User: The target is a PIN-like domain-containing protein from Gammaproteobacteria.

Target sequence: MEKETWCFIDFENLPSALEYAIGNNYARILVFLGSQQKINIDLTKLTKVEVIQIEGVGKNNLDFHLIYYLGKCQINAGNHVDFAVFSKDTGWDRLIKFIQKEGRTCQRITRTTGSLKKAVPKAKLVPKANLVPNANLPIDVQAILEKLNNMNKAQRPKRVDRLTNHLQSIIRSLETTKTANQIVDIFKQQGLISVDGDSKVTYTI

Starting nanobody sequence: QLQLVESGGGLVQAGGSMRLSCAASRNIIHYSMGWHRQAPGKQRELVAKIYQWLPEAADSVKGRFTISRDNTKNTVYLQMNSLKVEDTAVYYCAAKDIFDGDPYWGQGTQVTVSS

Predicted complex (target, then binder):
């Protein structure tokens, strides 16, 4: 079986890696994006590229999820496959050494300079919030959303009941006939928030 | 080991709509799912793909074709609107396992758009 290389790209850490990898002979390219990122390229033209969008925010959250994918790929990839991890973070080096001891060729790549073998589209970080334009919301809902967006993100309510109470406070200062519960439902329907089974609120804005 | 069965193809007039379905024999949550098409004399092309909840459509069908998935039914859909004669092709459902890269293909379903 002919050798092939799969690359794992921490896109926020090393965004030039995607253009470099597309222009070189990698068999698979797994690109890891944080929840607030988007790449602006036609993925239907780049069938070897898979984009893996990681939910949530936090220190090292993308790295932890990337490690999860890397570990599952290590078990499932054939023996003819080599790994390349595109990241400037030397924190990978101990894990890479461990993978090498398991018999998988694996290296961290930090430099993406060199000859490109084919023309590639440039990828850019685009905030995911641009996926749901505010102009599609009723005017009163837009005003409520703007007041929510003006608060410090760390102070945003993390539970649906707390969000509902906060929205009631905002509504008292605005001309609207909508209830706080209706606003929560609109935010959920428009993809501006999500609520899990434990009533935890995740914001996409 | 993963089997894919397409349905919903057939004859449709230009300007019409059609929905293709792809039933998978097992859970598809860890698969990148796609629809490809092949017109006579042309190479097979990817027209839409979805992994997780992030759909993408090729520029030639963007705004007209929408891919979606229902993980509870192990099924992927292609909604095709405003159909044109040049959309005439055999449409194939495809899956790619994220963790081993193995591809799986359905047998294809014919879509014929008449003027």
């Amino acid at each position: 079986m002919e050798k092939e290389t799969w690359c794992f790209i921490d896109f926020e850490n090393l965004p030039s890696a995607l253009e470099y990898a597309i222009g070189n002979n990698y068999a698979r390219i797994l690109v890891f994006l944080g929840s607030q990122q988007k790449i602006n390229i036609d993925l239907t033209k780049l069938t070897k590229v898979e984009v893996i969008q990681i939910e949530g925010v936090g220190k090292n959250n993308l790295d932890f999820h990337l490690i999860y994918y890397l570990g599952k790929c290590q078990i499932n990839a054939g023996n003819h496959v080599d790994f390349a991890v595109f990241s400037k973070d030397t924190g990978w080096d101990r894990l890479i050494k461990f993978i090498q001891k398991e018999g998988r060729t694996c290296q961290r790549i930090t430099r993406t300079t060199g000859s490109l073998k084919k023309a590639v589209p440039k990828a850019k970080l685009v905030p995911k919030a641009n996926l749901v334009p505010n102009a599609n919301l009723p005017i009163d809902v837009q005003a409520i959303l703007e007041k929510l967006n003006n608060m410090n993100k760390a102070q945003r309510p993390k539970r649906v009941d707390r969000l509902t109470n906060h929205l009631q406070s905002i509504i008292r200062s605005l001309e609207t006939t909508k209830t706080a519960n209706q606003i929560v439902d609109i935010f959920k329907q428009q993809g501006l928030i999500s609520v899990d089974g434990d009533s935890k609120v995740t914001y996409t804005i | 080991q993963l089997q894919l069965v397409e349905s919903g193809g057939g004859l449709v007039q230009a300007g019409g709509s059609m929905r293709l379905s792809c039933a998978a024999s097992r859970n598809i949550i860890h698969y990148s799912m796609g629809w490809h098409r092949q017109a006579p004399g042309k190479q097979r092309e990817l027209v839409a793909k979805i992994y997780q909840w992030l759909p993408e459509a090729a520029d030639s069908v963007k705004g007209r074709f929408t891919i979606s998935r229902d993980n509870t039914k192990n099924t992927v859909y292609l909604q095709m609107n405003s159909l044109k004669v040049e959309d005439t092709a055999v449409y194939y459902c495809a899956a790619k396992d994220i963790f081993d890269g193995d591809p799986y293909w359905g047998q294809g379903t014919q879509v014929t758009v008449s003027s």

Model: None of these binders has been made or assayed, so all structures and binding effects are predictions.

User: What does the substitution F99N do in the nanobody's CDR3?

Model: Computed binding goes down sharply. F99 rests against the target's helical residues Y69, K72 and N76, whereas the asparagine candidate cannot be placed reliably. A small polar amide probably cannot replace the ring's broad nonpolar surface.

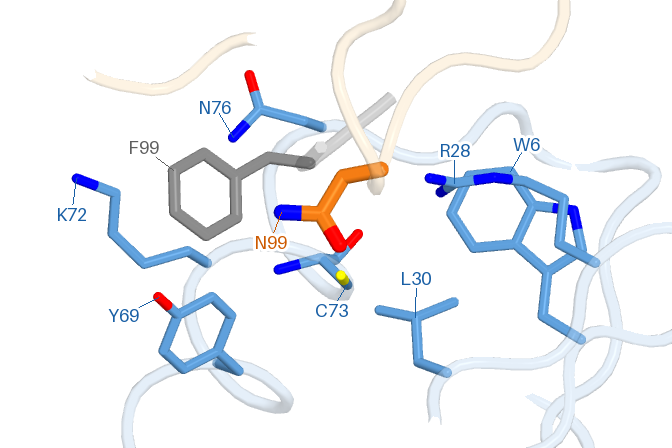
F99N on the parent's pose, with the old side chain gray, the new one orange, and target residues, including Y69, K72 and N76, blue. The close-ups each come from a single predicted structure, whose polar contacts are dashed; some don't hold up in repeat predictions, and the text doesn't count them.

User: What about K49S/F99P?

Model: This is a large predicted loss, with no dependable pose. Besides the F99 ring, it removes CDR2's K49, which touches target L43, hydrogen-bonds to the target backbone at V49 and forms a salt bridge with target E50. Either substitution could be responsible.

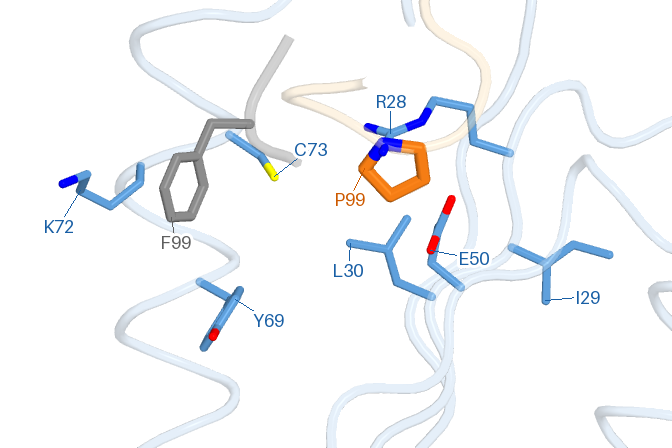
F99P on the parent's pose, near target R28, Y69 and K72.

User: How does A57T/G101V fare?

Model: It comes out far behind in the prediction. A57 in CDR2 only grazes target D42 and T44, as G101 in CDR3 does target W6 and R28, yet the candidate has no convincing placement. Branched side chains may crowd these spots or distort the loops.

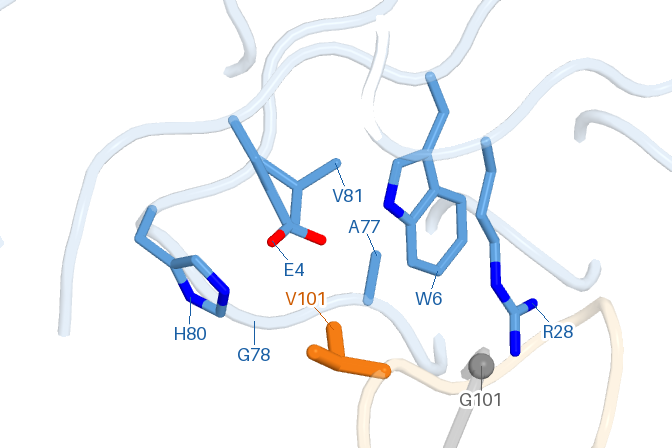
G101V beside target W6 and R28.

User: And D100S, in CDR3?

Model: Computed binding goes up substantially, and this becomes the parent sequence for the next candidate. Serine keeps aspartate's contact with target N76, while binder Y51 gains packing against target Y69. Shedding a charge that is costly to shield from water may explain the benefit.

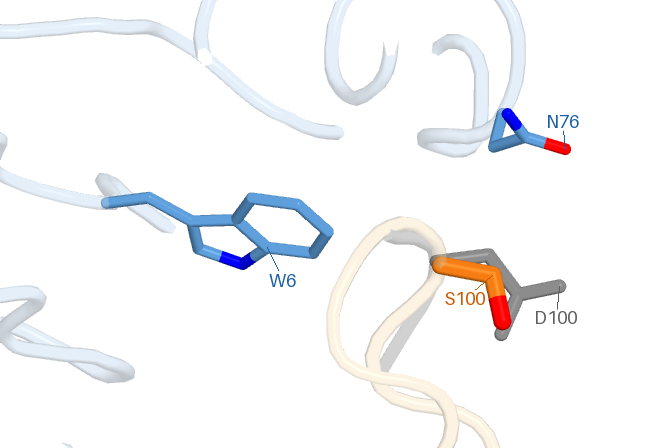
D100S with target W6 and N76.

User: What happens with L54S in CDR2?

Model: Predicted binding is about level, so the parent sequence stays. Serine touches target Q53 as leucine does and adds a hydrogen bond to it, while binder D59 gains contacts with target D42. These may merely offset the lost nonpolar surface.

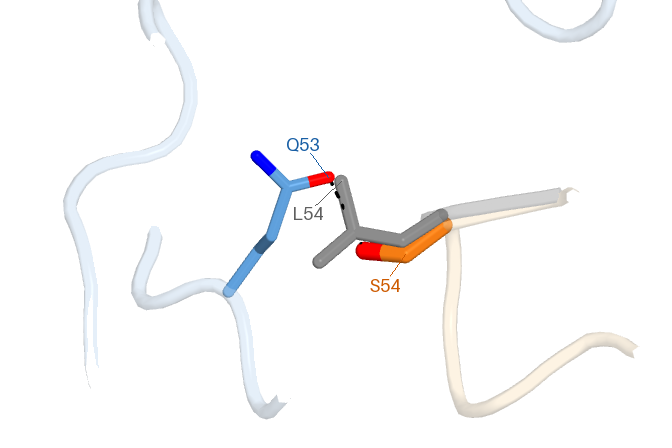
L54S beside target Q53, with the parent overlaid on the new pose.

User: What does A58Q/S100Y give?

Model: A much poorer predicted binder, with an uncertain pose. In the parent, CDR2's A58 sits against target T44, and S100 against target N76. Both replacements are bulkier, so crowding at either site is plausible.

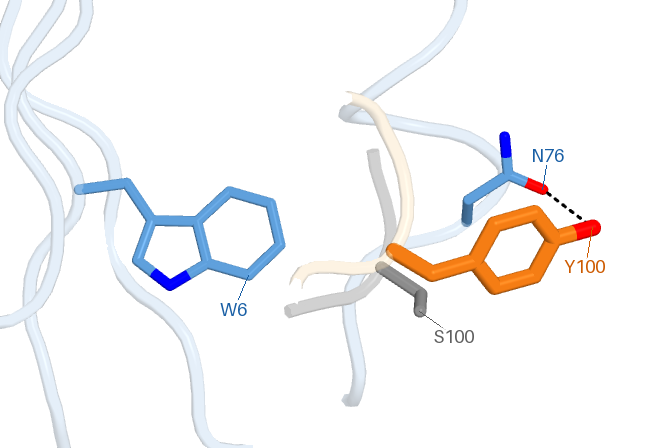
S100Y with target W6 and N76.

User: And Y51K/F99T?

Model: The predicted loss is large. CDR2's Y51 lies against target I52 and Y69 and hydrogen-bonds to the latter, while binder F99 covers target Y69, K72, C73 and N76. With both rings gone, no trustworthy pose emerges, suggesting that this patch needs aromatic cover.

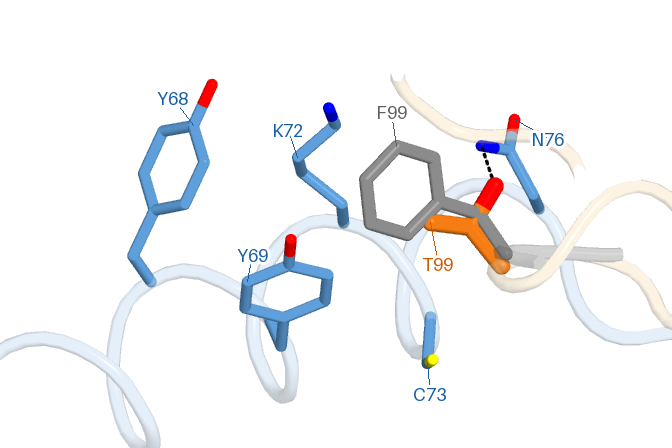
F99T facing target Y69, K72, C73 and N76.

User: How about E56K/F99L?

Model: Computed binding drops steeply. In CDR2, lysine removes a negative charge near target D42 and touches target L43, which looks helpful. However, L99 keeps only target K72 and N76, losing Y69 and C73. Binder Y51 and A58 also lose packing. The reduced coverage probably outweighs any charge relief, though the effects are not separated.

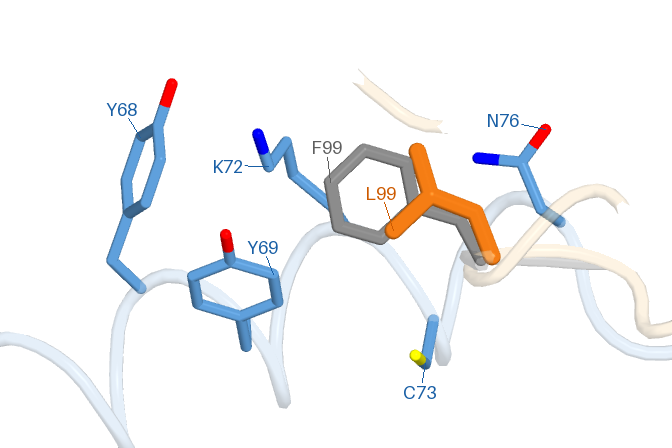
F99L facing target Y69, K72, C73 and N76.

User: What about F99I alone?

Model: It also falls far behind in the prediction. Isoleucine reaches the same target residues as phenylalanine and adds a backbone hydrogen bond to target R28. Despite some new contacts elsewhere, binder Y51, A58 and S100 lose their packing against target Y69, T44 and N76, respectively. The flat ring seems to seat the wider interface better than a branched chain.

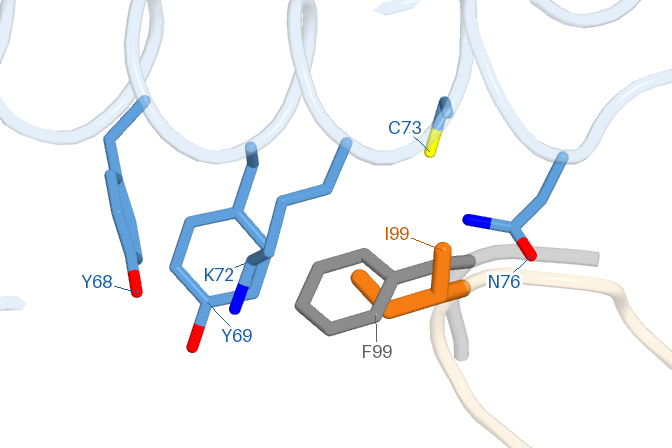
F99I among target Y69, K72, C73 and N76.

User: What does P55A/A57L do in CDR2?

Model: Computed binding is essentially unchanged, and neither substitution is kept. Before and after, position 55 has no lasting target contact and position 57 only brushes target T44. The pose shifts, moving binder L54 from target Q53 to V51 and pairing binder K96 with target E50.

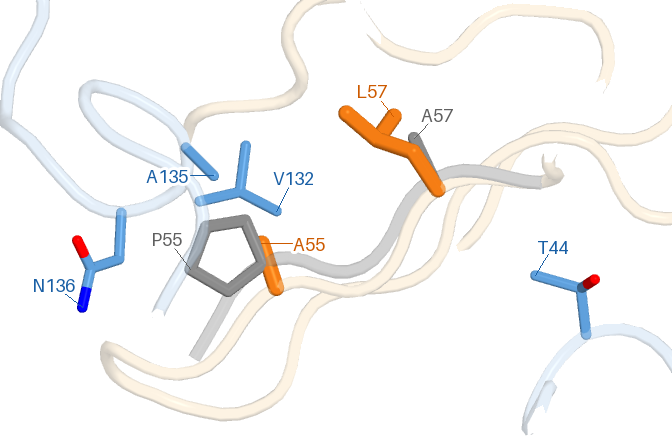
P55A/A57L with target T44 and N136, the parent overlaid on the new pose.

User: And S32Y in CDR1?

Model: That is a predicted loss. Serine hydrogen-bonds to target E50, whereas tyrosine leans on it and bonds to the target backbone at V51. The binder shifts and gains some contacts, but its K49 loses the salt bridge to target E50, and its K96 the hydrogen bond to the backbone of target T47. A small side chain apparently suits this polar network better.

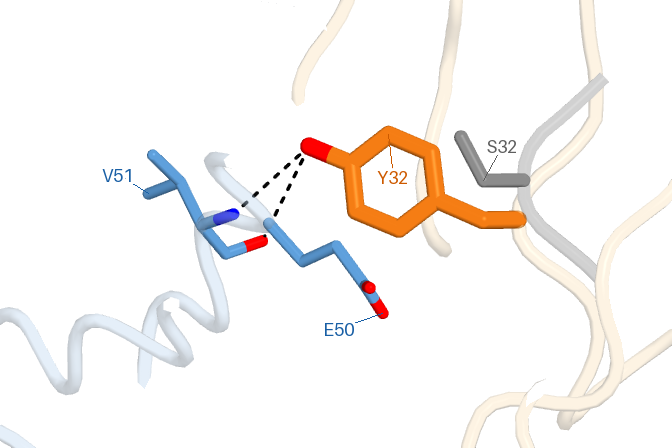
S32Y beside target E50 and V51.

User: How does H30D/W53N compare?

Model: It comes out ahead in the prediction and becomes the parent sequence. In CDR1, H30 has no stable contact, while D30 just reaches target K72, possibly adding charge attraction. In CDR2, N53 gives up tryptophan's contact with target E55, and binder Y51 loses packing against target Y69. These contacts do not readily explain the gain.

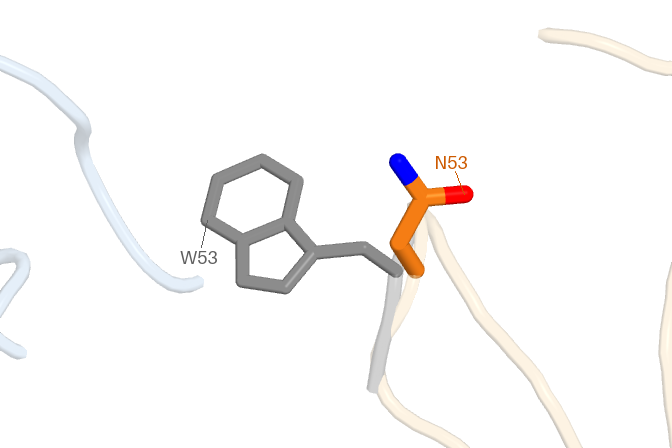
W53N with the parent overlaid on the new pose and no target residue near enough to draw.

User: What follows from Y51H?

Model: Computed binding goes down. Histidine still meets target I52 but lacks the hydrogen bond to target Y69, probably because it cannot match the reach of tyrosine's hydroxyl.

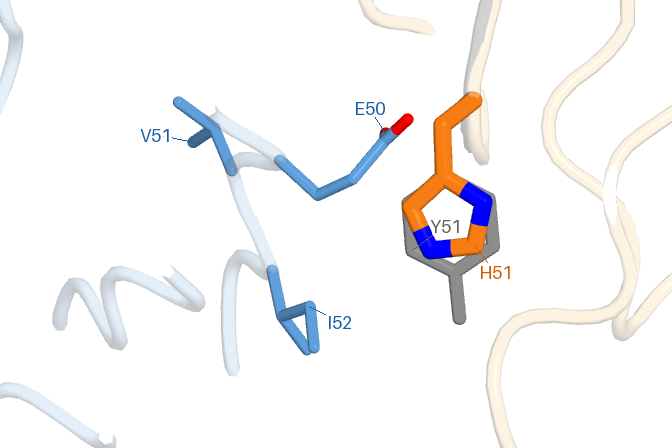
Y51H near target E50, V51 and I52, with the parent overlaid on the new pose.

User: And Y51I/I98W?

Model: This candidate is a far poorer predicted binder. CDR3's I98 lies against target E50 and Y69. Tryptophan spreads across target L30, F32, I52, Y69 and C73 and hydrogen-bonds to E50. Meanwhile, binder position 51 trades target I52 and Y69 for E50, and binder S32 and K49 lose their bonds to that glutamate. The extra nonpolar contact seemingly cannot repay the disruption.

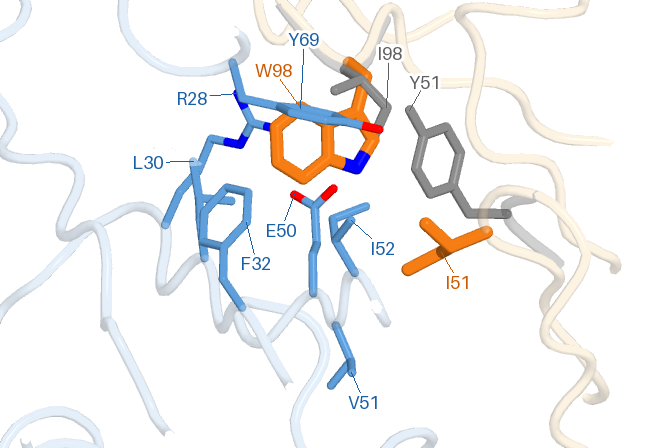
Y51I/I98W among target L30, E50, I52 and Y69, with the parent overlaid on the new pose.

User: What about A57F/I98R?

Model: Predicted binding goes down heavily. F57, like alanine, only skims the target. R98 keeps the backbone hydrogen bond to target R28 but exchanges isoleucine's packing for a salt bridge with target E50. Binder S32 and K49 again lose their bonds to that residue, so arginine may be competing for an already satisfied partner.

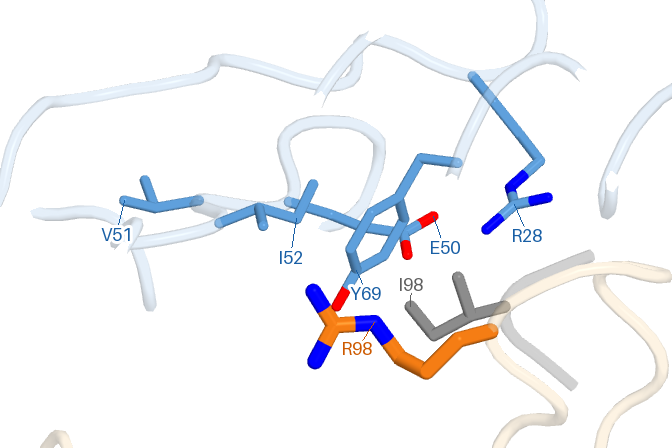
I98R near target R28, E50 and Y69.

User: How does E56H/K96L do?

Model: It brings a predicted gain, and both substitutions are kept. H56 preserves the contact with target L43 without placing a negative charge beside target D42. In CDR3, L96 gives up lysine's hydrogen bond to the backbone of target T47 and settles against target E50. Charge relief, new packing or both could account for it.

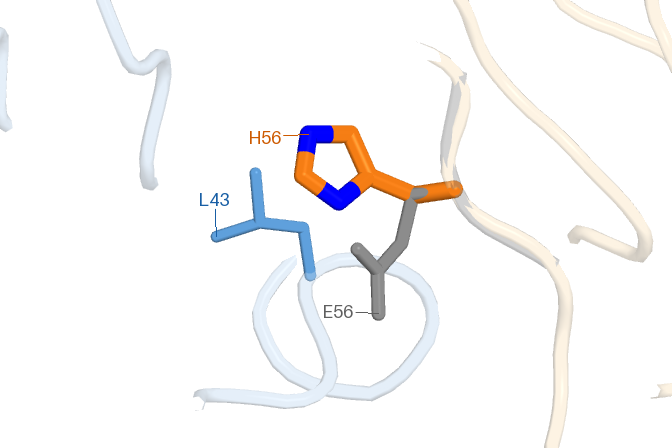
E56H beside target L43, with the parent overlaid on the new pose.

User: Which candidate is best overall, and what does this target want from a binder?

Model: The best carries H30D/W53N/E56H/K96L/D100S. It is far ahead of the start in the prediction, with a confidently modelled interface.

Final sequence: QLQLVESGGGLVQAGGSMRLSCAASRNIIDYSMGWHRQAPGKQRELVAKIYQNLPHAADSVKGRFTISRDNTKNTVYLQMNSLKVEDTAVYYCAALDIFSGDPYWGQGTQVTVSS

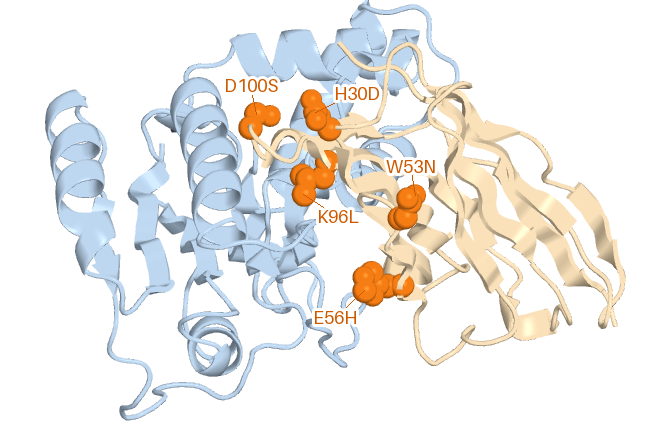
The final complex, with the target pale blue, the binder pale orange and side chains that differ from the start as orange spheres.

The predictions favor nonpolar cover around target Y69: phenylalanine at binder position 99 against the helix, isoleucine at 98, and tyrosine at 51 supplying a hydrogen bond. On the target's strand, they favor holding E50 with the binder's small S32 and positive K49. Serine is preferred to aspartate at binder position 100, while H30D/W53N and E56H/K96L are supported only as pairs.

They argue against replacing binder F99, even with another hydrophobic residue such as isoleucine, and against shortening Y51. Bulky side chains at binder positions 32 and 98 are also best avoided, since their new contacts come with broken bonds to target E50.